An arginine projecting from a strand, beside a helix rich in alanine, was the most distinctive residue of the binding site on this bacterial DUF1330 domain-containing protein. Its long, charged side chain bordered a surface made largely of methyl groups. The binder was an 87-residue miniprotein. All structures and changes in binding described here were computed, and none was tested by experiment.

Target sequence: MSCYAIGHITVTNPDGYKEYAAQVPALIAAHGGKYLVRGGECTDVEGTMPHQRHVVLEFPTRQSLEGWYHSAEYQQILKIRLANSEGVMTIVDGFDGFDG

Starting binder sequence: SANLSDEELEKLVERRKERAFQQAKQAFYDEFGYDEEEIEEEGEDEDEEEKKRKKEIKKYYNIAKNTFKRSFKNIKKVIKEELKAQQ

Co-folded model of the target and the binder:
Amino acid sequence: MSCYAIGHITVTNPDGYKEYAAQVPALIAAHGGKYLVRGGECTDVEGTMPHQRHVVLEFPTRQSLEGWYHSAEYQQILKIRLANSEGVMTIVDGFDGFDG
Amino acid sequence: SANLSDEELEKLVERRKERAFQQAKQAFYDEFGYDEEEIEEEGEDEDEEEKKRKKEIKKYYNIAKNTFKRSFKNIKKVIKEELKAQQ
Repeated sequence: MSCYAIGHITVTNPDGYKEYAAQVPALIAAHGGKYLVRGGECTDVEGTMPHQRHVVLEFPTRQSLEGWYHSAEYQQILKIRLANSEGVMTIVDGFDGFDG
Repeated sequence: SANLSDEELEKLVERRKERAFQQAKQAFYDEFGYDEEEIEEEGEDEDEEEKKRKKEIKKYYNIAKNTFKRSFKNIKKVIKEELKAQQ
């Protein structure tokens, strides 16, 4: 069953964030993930989101997502994101309400 | 399935690399405004400020290439674990 990483991020140092942003897409893809949302234009329709950059990643399984997130390679570049941004990220199991 | 021939595994590796390359390429262009060909062109860069900007962007491009290579260091193990988890 697909699993999702959902992030809400404020980039506090854009130049520093570029080093993270240059590296992470390849690592996500290597673990079978893909972007569904990557910093697209957003509109708050009810309330105000505390962060304005939204990321939604889809992985084929929770194991694939956790394998990516906890990999030595990702944990190294994660330090760059955390130093140059604020925000939250959560892992959510997918819904299979179509054909099983 | 978990029972892959070496040939089938190599095909999955190549498909994963191709998707990863395209995702990384698009993400780099979105972030920096230049693709590989544009970074290498000098005939359109007439002043020193543009040369400095391209040199900095090329630095990030090389970092991204190195990360791409590292991402595939253990790719066969990653793919095998993914298929096992899907069963």

In the starting model, the binder's first and third helices lay against the target helix carrying Ala22, Ala26, Ala29 and Ala30, while binder Asp30 and Glu31 formed salt bridges with the arginine, Arg38. Each mutant was made from and compared with the baseline, the best design up to that point.

Ile63Val left predicted binding about the same. In the binder's third helix, isoleucine had rested against target Gln23, whereas valine, one carbon smaller, only grazed it and Glu19. Contacts along the first helix were both gained and lost, perhaps offsetting one another. The starting design remained the baseline.

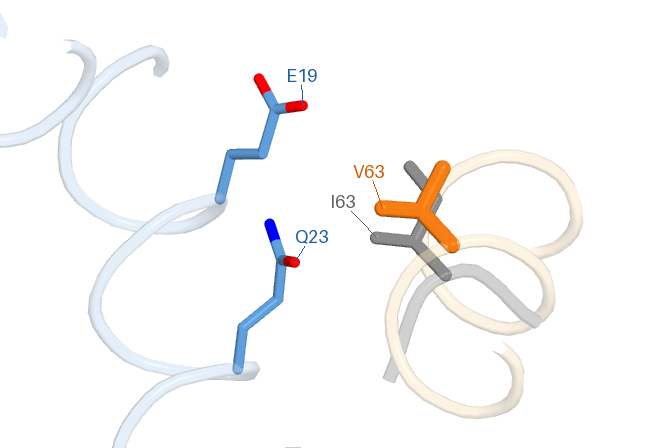
Ile63Val is shown near target Glu19 and Gln23, with the old side chain gray, the new one orange and target residues blue. Only one of the repeated predictions is pictured each time, with dashes for its possible hydrogen bonds; the description keeps to bonds found in a majority of the models.

Gln23Ser, in the binder's first helix, made no appreciable difference to the modelled interaction. Glutamine had reached the backbone of target Pro25 with a hydrogen bond and lain against Tyr35; the shorter serine merely brushed Ala29. Those glutamine contacts apparently contributed little overall, and the substitution was not kept.

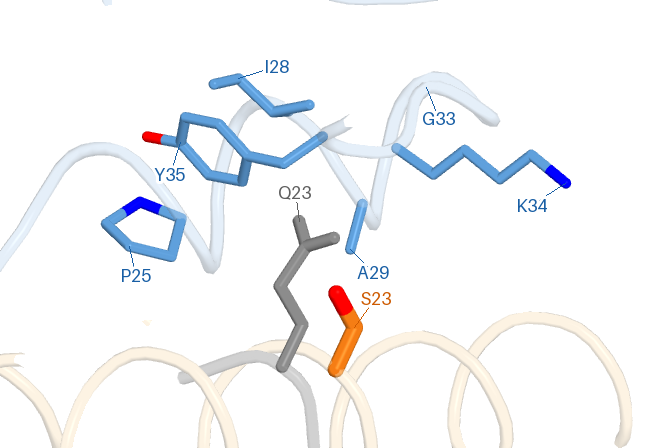
Binder Gln23Ser is shown with target residues including Pro25, Ala29 and Tyr35.

Glu82Ala was predicted to weaken binding. Glutamate, near the end of the third helix, had touched target Pro60, but alanine found no lasting partner. Contacts of binder Ile75 with target Ala30 and binder Ala85 with target Thr61 also disappeared, suggesting that this end of the helix had loosened.

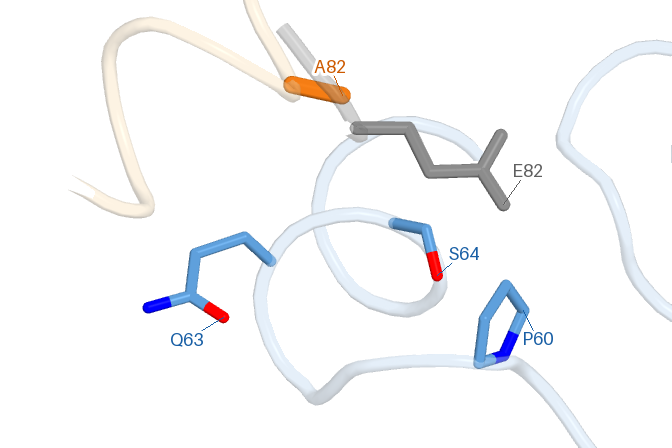
Glu82Ala is shown beside target Pro60, Gln63 and Ser64.

Arg16Leu/Phe32Tyr was predicted to destabilize the complex greatly. In the first helix, arginine had contacted target Ala30 and Gly32 and hydrogen-bonded to the Ala30 backbone, and leucine replaced none of this. Farther along, phenylalanine had covered target Lys18 and Ala22; tyrosine stayed against Lys18 and bonded to its backbone but left Ala22. Either substitution, or both, could have been responsible.

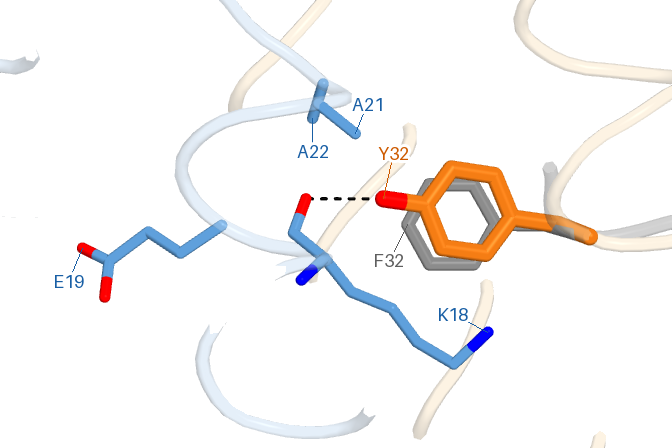
Phe32Tyr is shown with target Lys18, Glu19, Ala21 and Ala22.

The Arg70His/Ala85Gln mutant was predicted to bind worse. Histidine, with its shorter reach, lost the hydrogen bond from the third helix to target Gln23. Glutamine at position 85 preserved contacts with target Thr61 and Gln63 and added a hydrogen bond to the latter. That gain at the helix tip apparently did not cover the losses elsewhere.

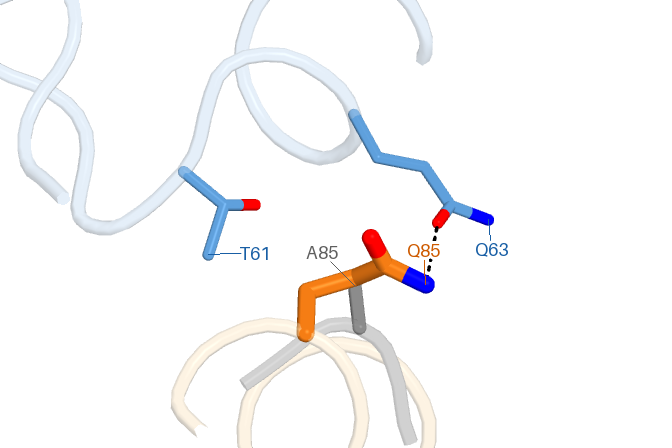
Ala85Gln is shown next to target Thr61 and Gln63.

Tyr60Leu/Ile75Asn was predicted to strengthen binding. Both positions lay in the third helix. Tyrosine had leaned on the charged target residues Lys18 and Glu19, whereas leucine met Ala22, a natural partner for an aliphatic side chain. Position 75 exchanged target Ala30 for the more polar His31. Binder Phe68 now reached target Ala30, and binder Gln23 bonded to the backbone of target Gly33, although binder Arg16 lost its contacts. Better matching of polarity may have helped, but neither substitution could be credited alone. The double mutant became the baseline.

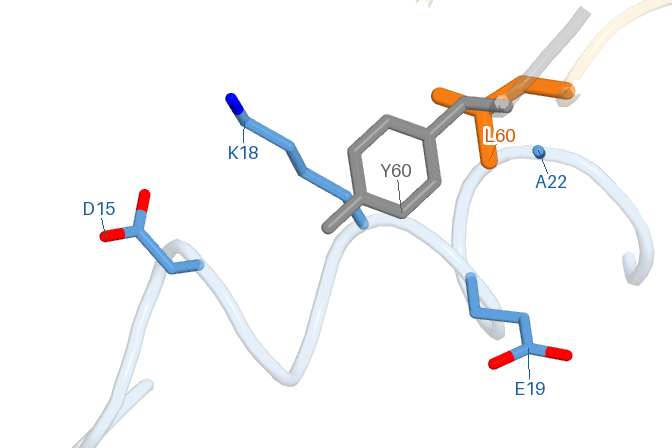
Tyr60Leu is shown with target Asp15, Lys18, Glu19 and Ala22.

With Ser71Ala, the modelled interaction became stronger. Serine had touched target Glu73 and hydrogen-bonded to His31, and alanine kept only the Glu73 contact, so the contacts did not explain the gain. Alanine favors a helical backbone more than serine does, and the hydroxyl's bond may not have repaid the cost of removing it from water. Ala71 joined Leu60 and Asn75 in the baseline.

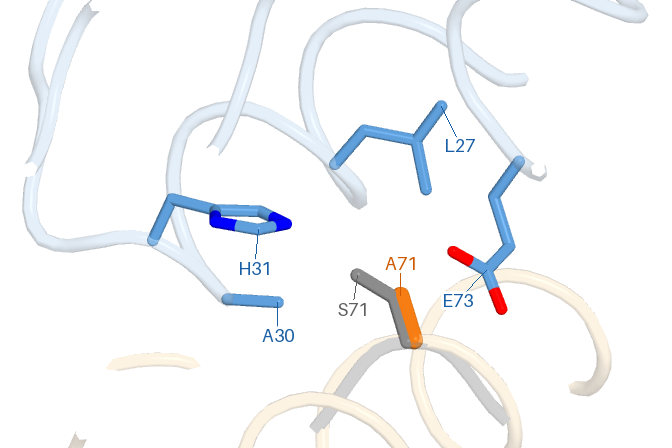
Ser71Ala is shown among target Leu27, Ala30, His31 and Glu73.

Predicted binding was weaker for Glu82Ile. In this baseline the glutamate only skimmed target Ser64, and isoleucine settled against Pro60. Elsewhere, however, binder Thr67 lost its packing against target Gln23, and binder Ala71 parted from target Glu73. The new hydrophobic contact may have come at the expense of the fit along the helix.

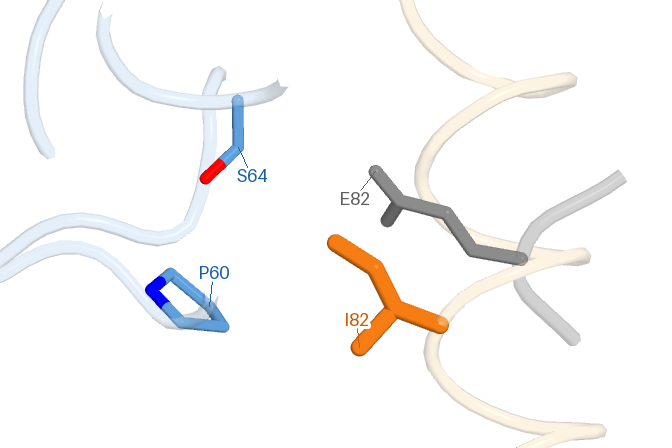
Glu82Ile is shown near target Pro60 and Ser64.

Ala20Leu/Leu60Phe was predicted to weaken binding sharply. Each larger side chain kept its target partner and added another: Leu20, in the first helix, touched Gly32 as well as Ala29, and Phe60 touched Glu19 as well as Ala22. Yet binder Gln23 lost target Ala29 and Gly33, and binder Ala24 lost target Ala26. Extra bulk at one or both positions plausibly displaced the first helix.

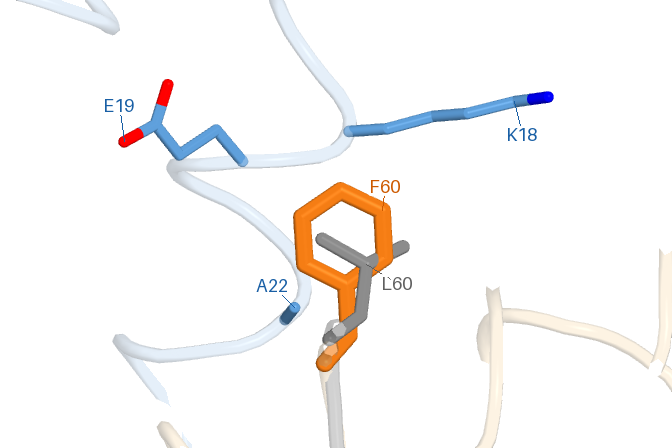
Leu60Phe is shown with target Lys18, Glu19 and Ala22.

Leu83Ile had essentially no effect on predicted binding. Neither isomer made a persistent contact with the target from this position late in the third helix, so moving the side-chain branch presumably mattered little. Leucine was retained.

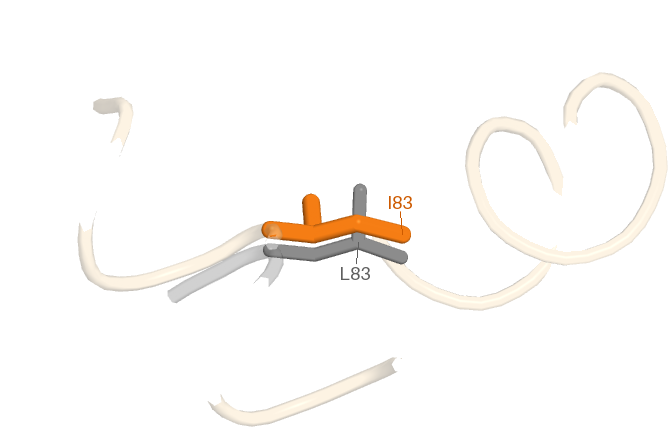
Leu83Ile is shown with no target residue close enough to draw.

Phe32Tyr, on its own, was predicted to destabilize the complex. Tyrosine stayed against target Ala22 but traded packing on Lys18 for a hydrogen bond to its backbone, and neighboring binder Glu31 lost touch with target Ala21. Accommodating the hydroxyl may have drawn the ring out of a better position. This substitution could therefore have contributed to the earlier result for Arg16Leu/Phe32Tyr, although the baselines differed.

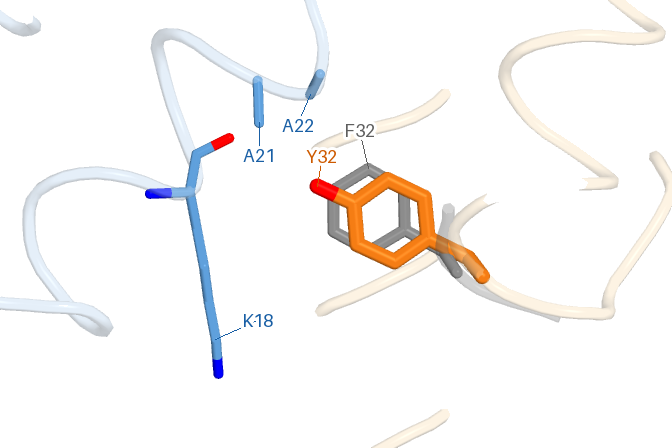
Phe32Tyr is shown beside target Lys18, Ala21 and Ala22.

The Glu81Ala mutant was predicted to bind about as well as the baseline and was not carried forward. Neither residue engaged the target. The same substitution one position along the third helix had been unfavorable, a reminder that adjacent helical residues point about 100 degrees apart.

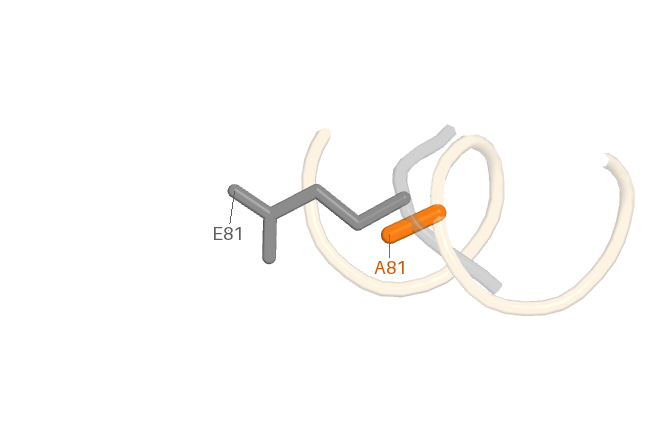
Glu81Ala is shown with no target residue in drawing range.

Ala71Leu/Asn74Glu made the modelled interaction much weaker. Binder Asn74 had hydrogen-bonded to target Glu73, and glutamate instead put a second negative charge beside that carboxylate. Leucine at position 71 exchanged Glu73 for target Leu27 and Ala30, which lost their respective contacts with binder Thr67 and Phe68. Charge repulsion and crowding along the third helix were both plausible causes.

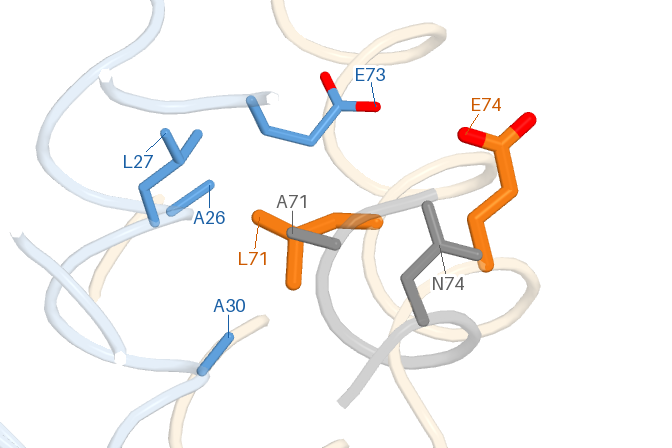
Ala71Leu/Asn74Glu is shown with target Ala26, Leu27, Ala30 and Glu73.

For Glu31Asp/Glu56Lys, predicted binding was far weaker. Aspartate preserved the salt bridge to target Arg38 but, being one methylene shorter, no longer lay against Ala21. The backbone of binder Ala27 also lost its hydrogen bond to Arg38. In the third helix, Glu56 had been in marginal contact with target Lys18, and lysine made no stable contact. Altered geometry around the arginine or repulsion between the lysines might have accounted for the loss.

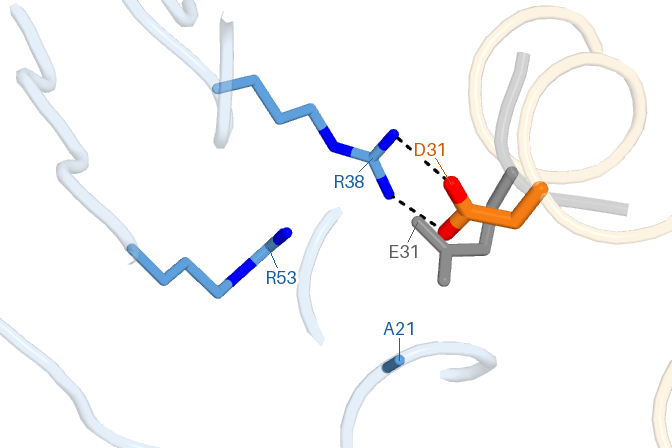
Glu31Asp is shown near target Ala21, Arg38 and Arg53.

Glu41Lys left the predicted stability of the complex about unchanged and was not adopted. This loop position had no steady partner on the target with either charge, which probably explained its tolerance of the reversal.

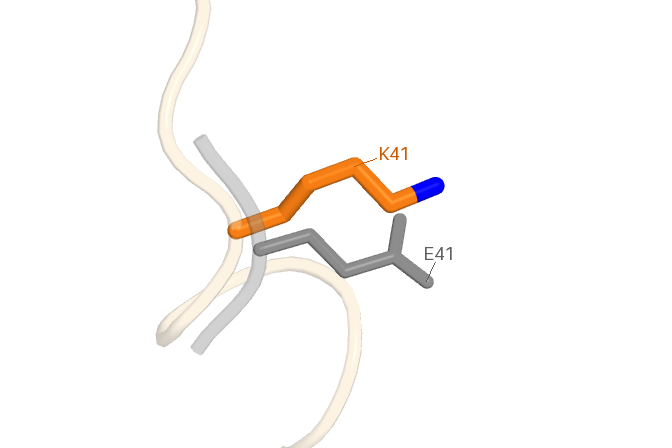
Glu41Lys is shown without target residues, none being near enough to draw.

The Phe32Asn mutant was predicted to bind worse. The small, polar amide maintained neither of the ring's contacts with target Lys18 and Ala22. This suggested that the position needed a broad nonpolar face to cover the alanine methyl group and the hydrocarbon stem of the lysine.

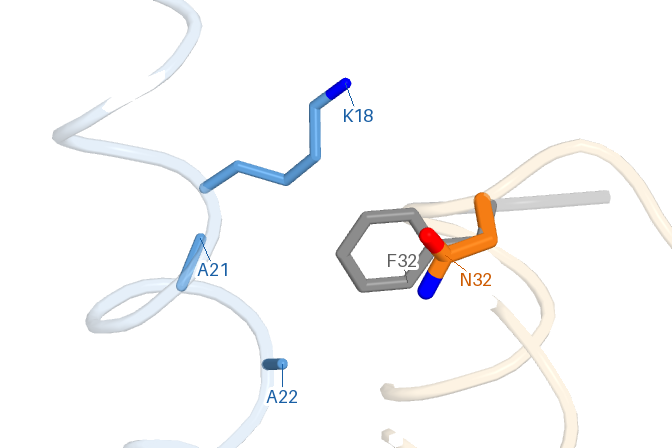
Phe32Asn is shown with target Lys18, Ala21 and Ala22.

Ala71Leu/Phe72Lys was predicted to destabilize the complex severely. Leucine kept the contact with target Glu73 and spread over Ala26, Leu27 and Ala30, while lysine gave up the phenylalanine's hold on Ala30, a poor partner for a charged group. As in the other Leu71 mutant, binder Thr67 and Phe68 lost contacts, which hinted at crowding. Leucine was never tried alone, however, so its effect could not be separated from removal of the ring.

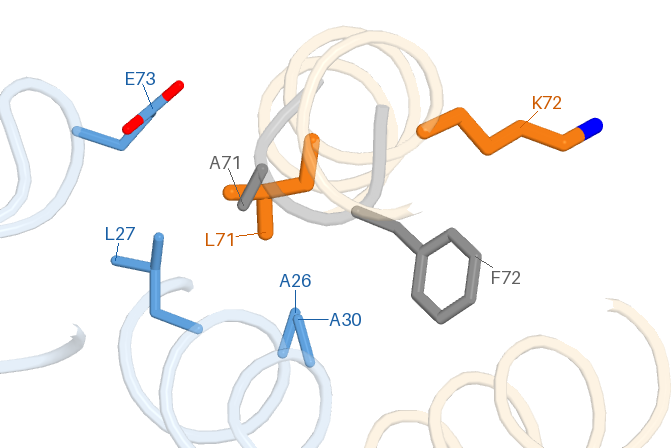
Ala71Leu/Phe72Lys is shown among target Ala26, Leu27, Ala30 and Glu73.

With Phe32Trp, predicted binding stayed about level, and phenylalanine was retained. The larger indole covered target Lys18 and Ala22 as the phenyl ring had. Binder Glu31 lost target Ala21, as it had with tyrosine, so that loss alone seemed unlikely to explain the tyrosine result. Packing against both target residues better distinguished the tolerated side chains.

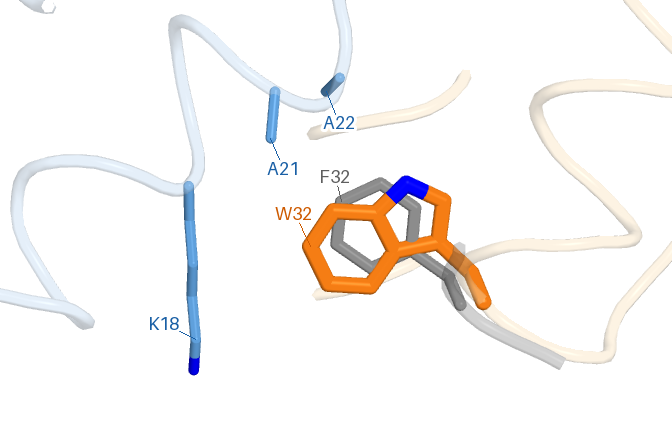
Phe32Trp is shown next to target Lys18, Ala21 and Ala22.

Ala71Asn was predicted neither to strengthen nor to weaken binding appreciably. Asparagine stayed against target Glu73, added a hydrogen bond to it and touched Leu27, while binder Arg16 regained its original contacts. In exchange, binder Phe68 left target Ala30 and binder Asn75 left target His31. The position could evidently accept a polar group, with gains and losses perhaps cancelling, and alanine was kept.

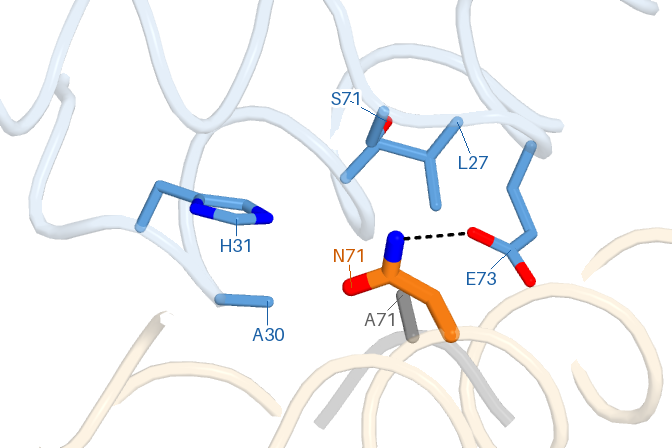
Binder Ala71Asn is shown with target residues including Leu27, Ala30, His31 and Glu73.

The best design overall was Tyr60Leu/Ser71Ala/Ile75Asn, which was predicted to bind far better than the starting design and had a confidently modelled interface.

Final binder sequence: SANLSDEELEKLVERRKERAFQQAKQAFYDEFGYDEEEIEEEGEDEDEEEKKRKKEIKKLYNIAKNTFKRAFKNNKKVIKEELKAQQ

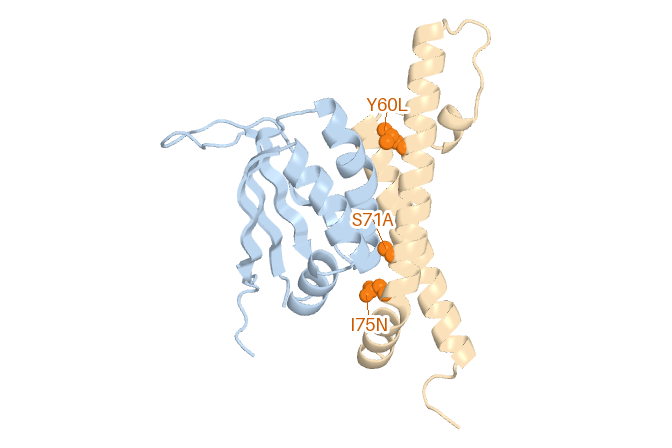
The final complex is shown with the target pale blue, the binder pale orange and the Tyr60Leu/Ser71Ala/Ile75Asn side chains as orange spheres.

Taken together, the predictions favored a close, largely nonpolar fit over the target's alanine-rich helix. Binder Ala20, Ala24 and Ala27 sat against target Ala29, Ala26 and Pro25, respectively. Binder Phe28, Phe32 and Leu60 gathered around target Ala22, and binder Phe68 and Phe72 covered target Ala30. Single substitutions supported phenylalanine or tryptophan at position 32, and alanine or asparagine at 71. Leu60 and Asn75, the latter against target His31, were favored as a pair. Polar partners bordered this patch: binder Glu31 met target Arg38, binder Thr67 met target Gln23, and binder Asn74 met target Glu73. Glutamate was also preferred to alanine or isoleucine at 82, although its slight final contact did not explain why.

The predictions argued against tyrosine or asparagine at binder position 32. Less certainly, because the evidence came from double mutants, they also argued against added bulk at 20 and 60, leucine at 71, lysine in place of the ring at 72, a shorter acid at 31, and like charges near target Glu73 or Lys18. They favored side chains that fitted their own patch without dislodging their neighbors, since an extra contact or hydrogen bond often accompanied weaker predicted binding.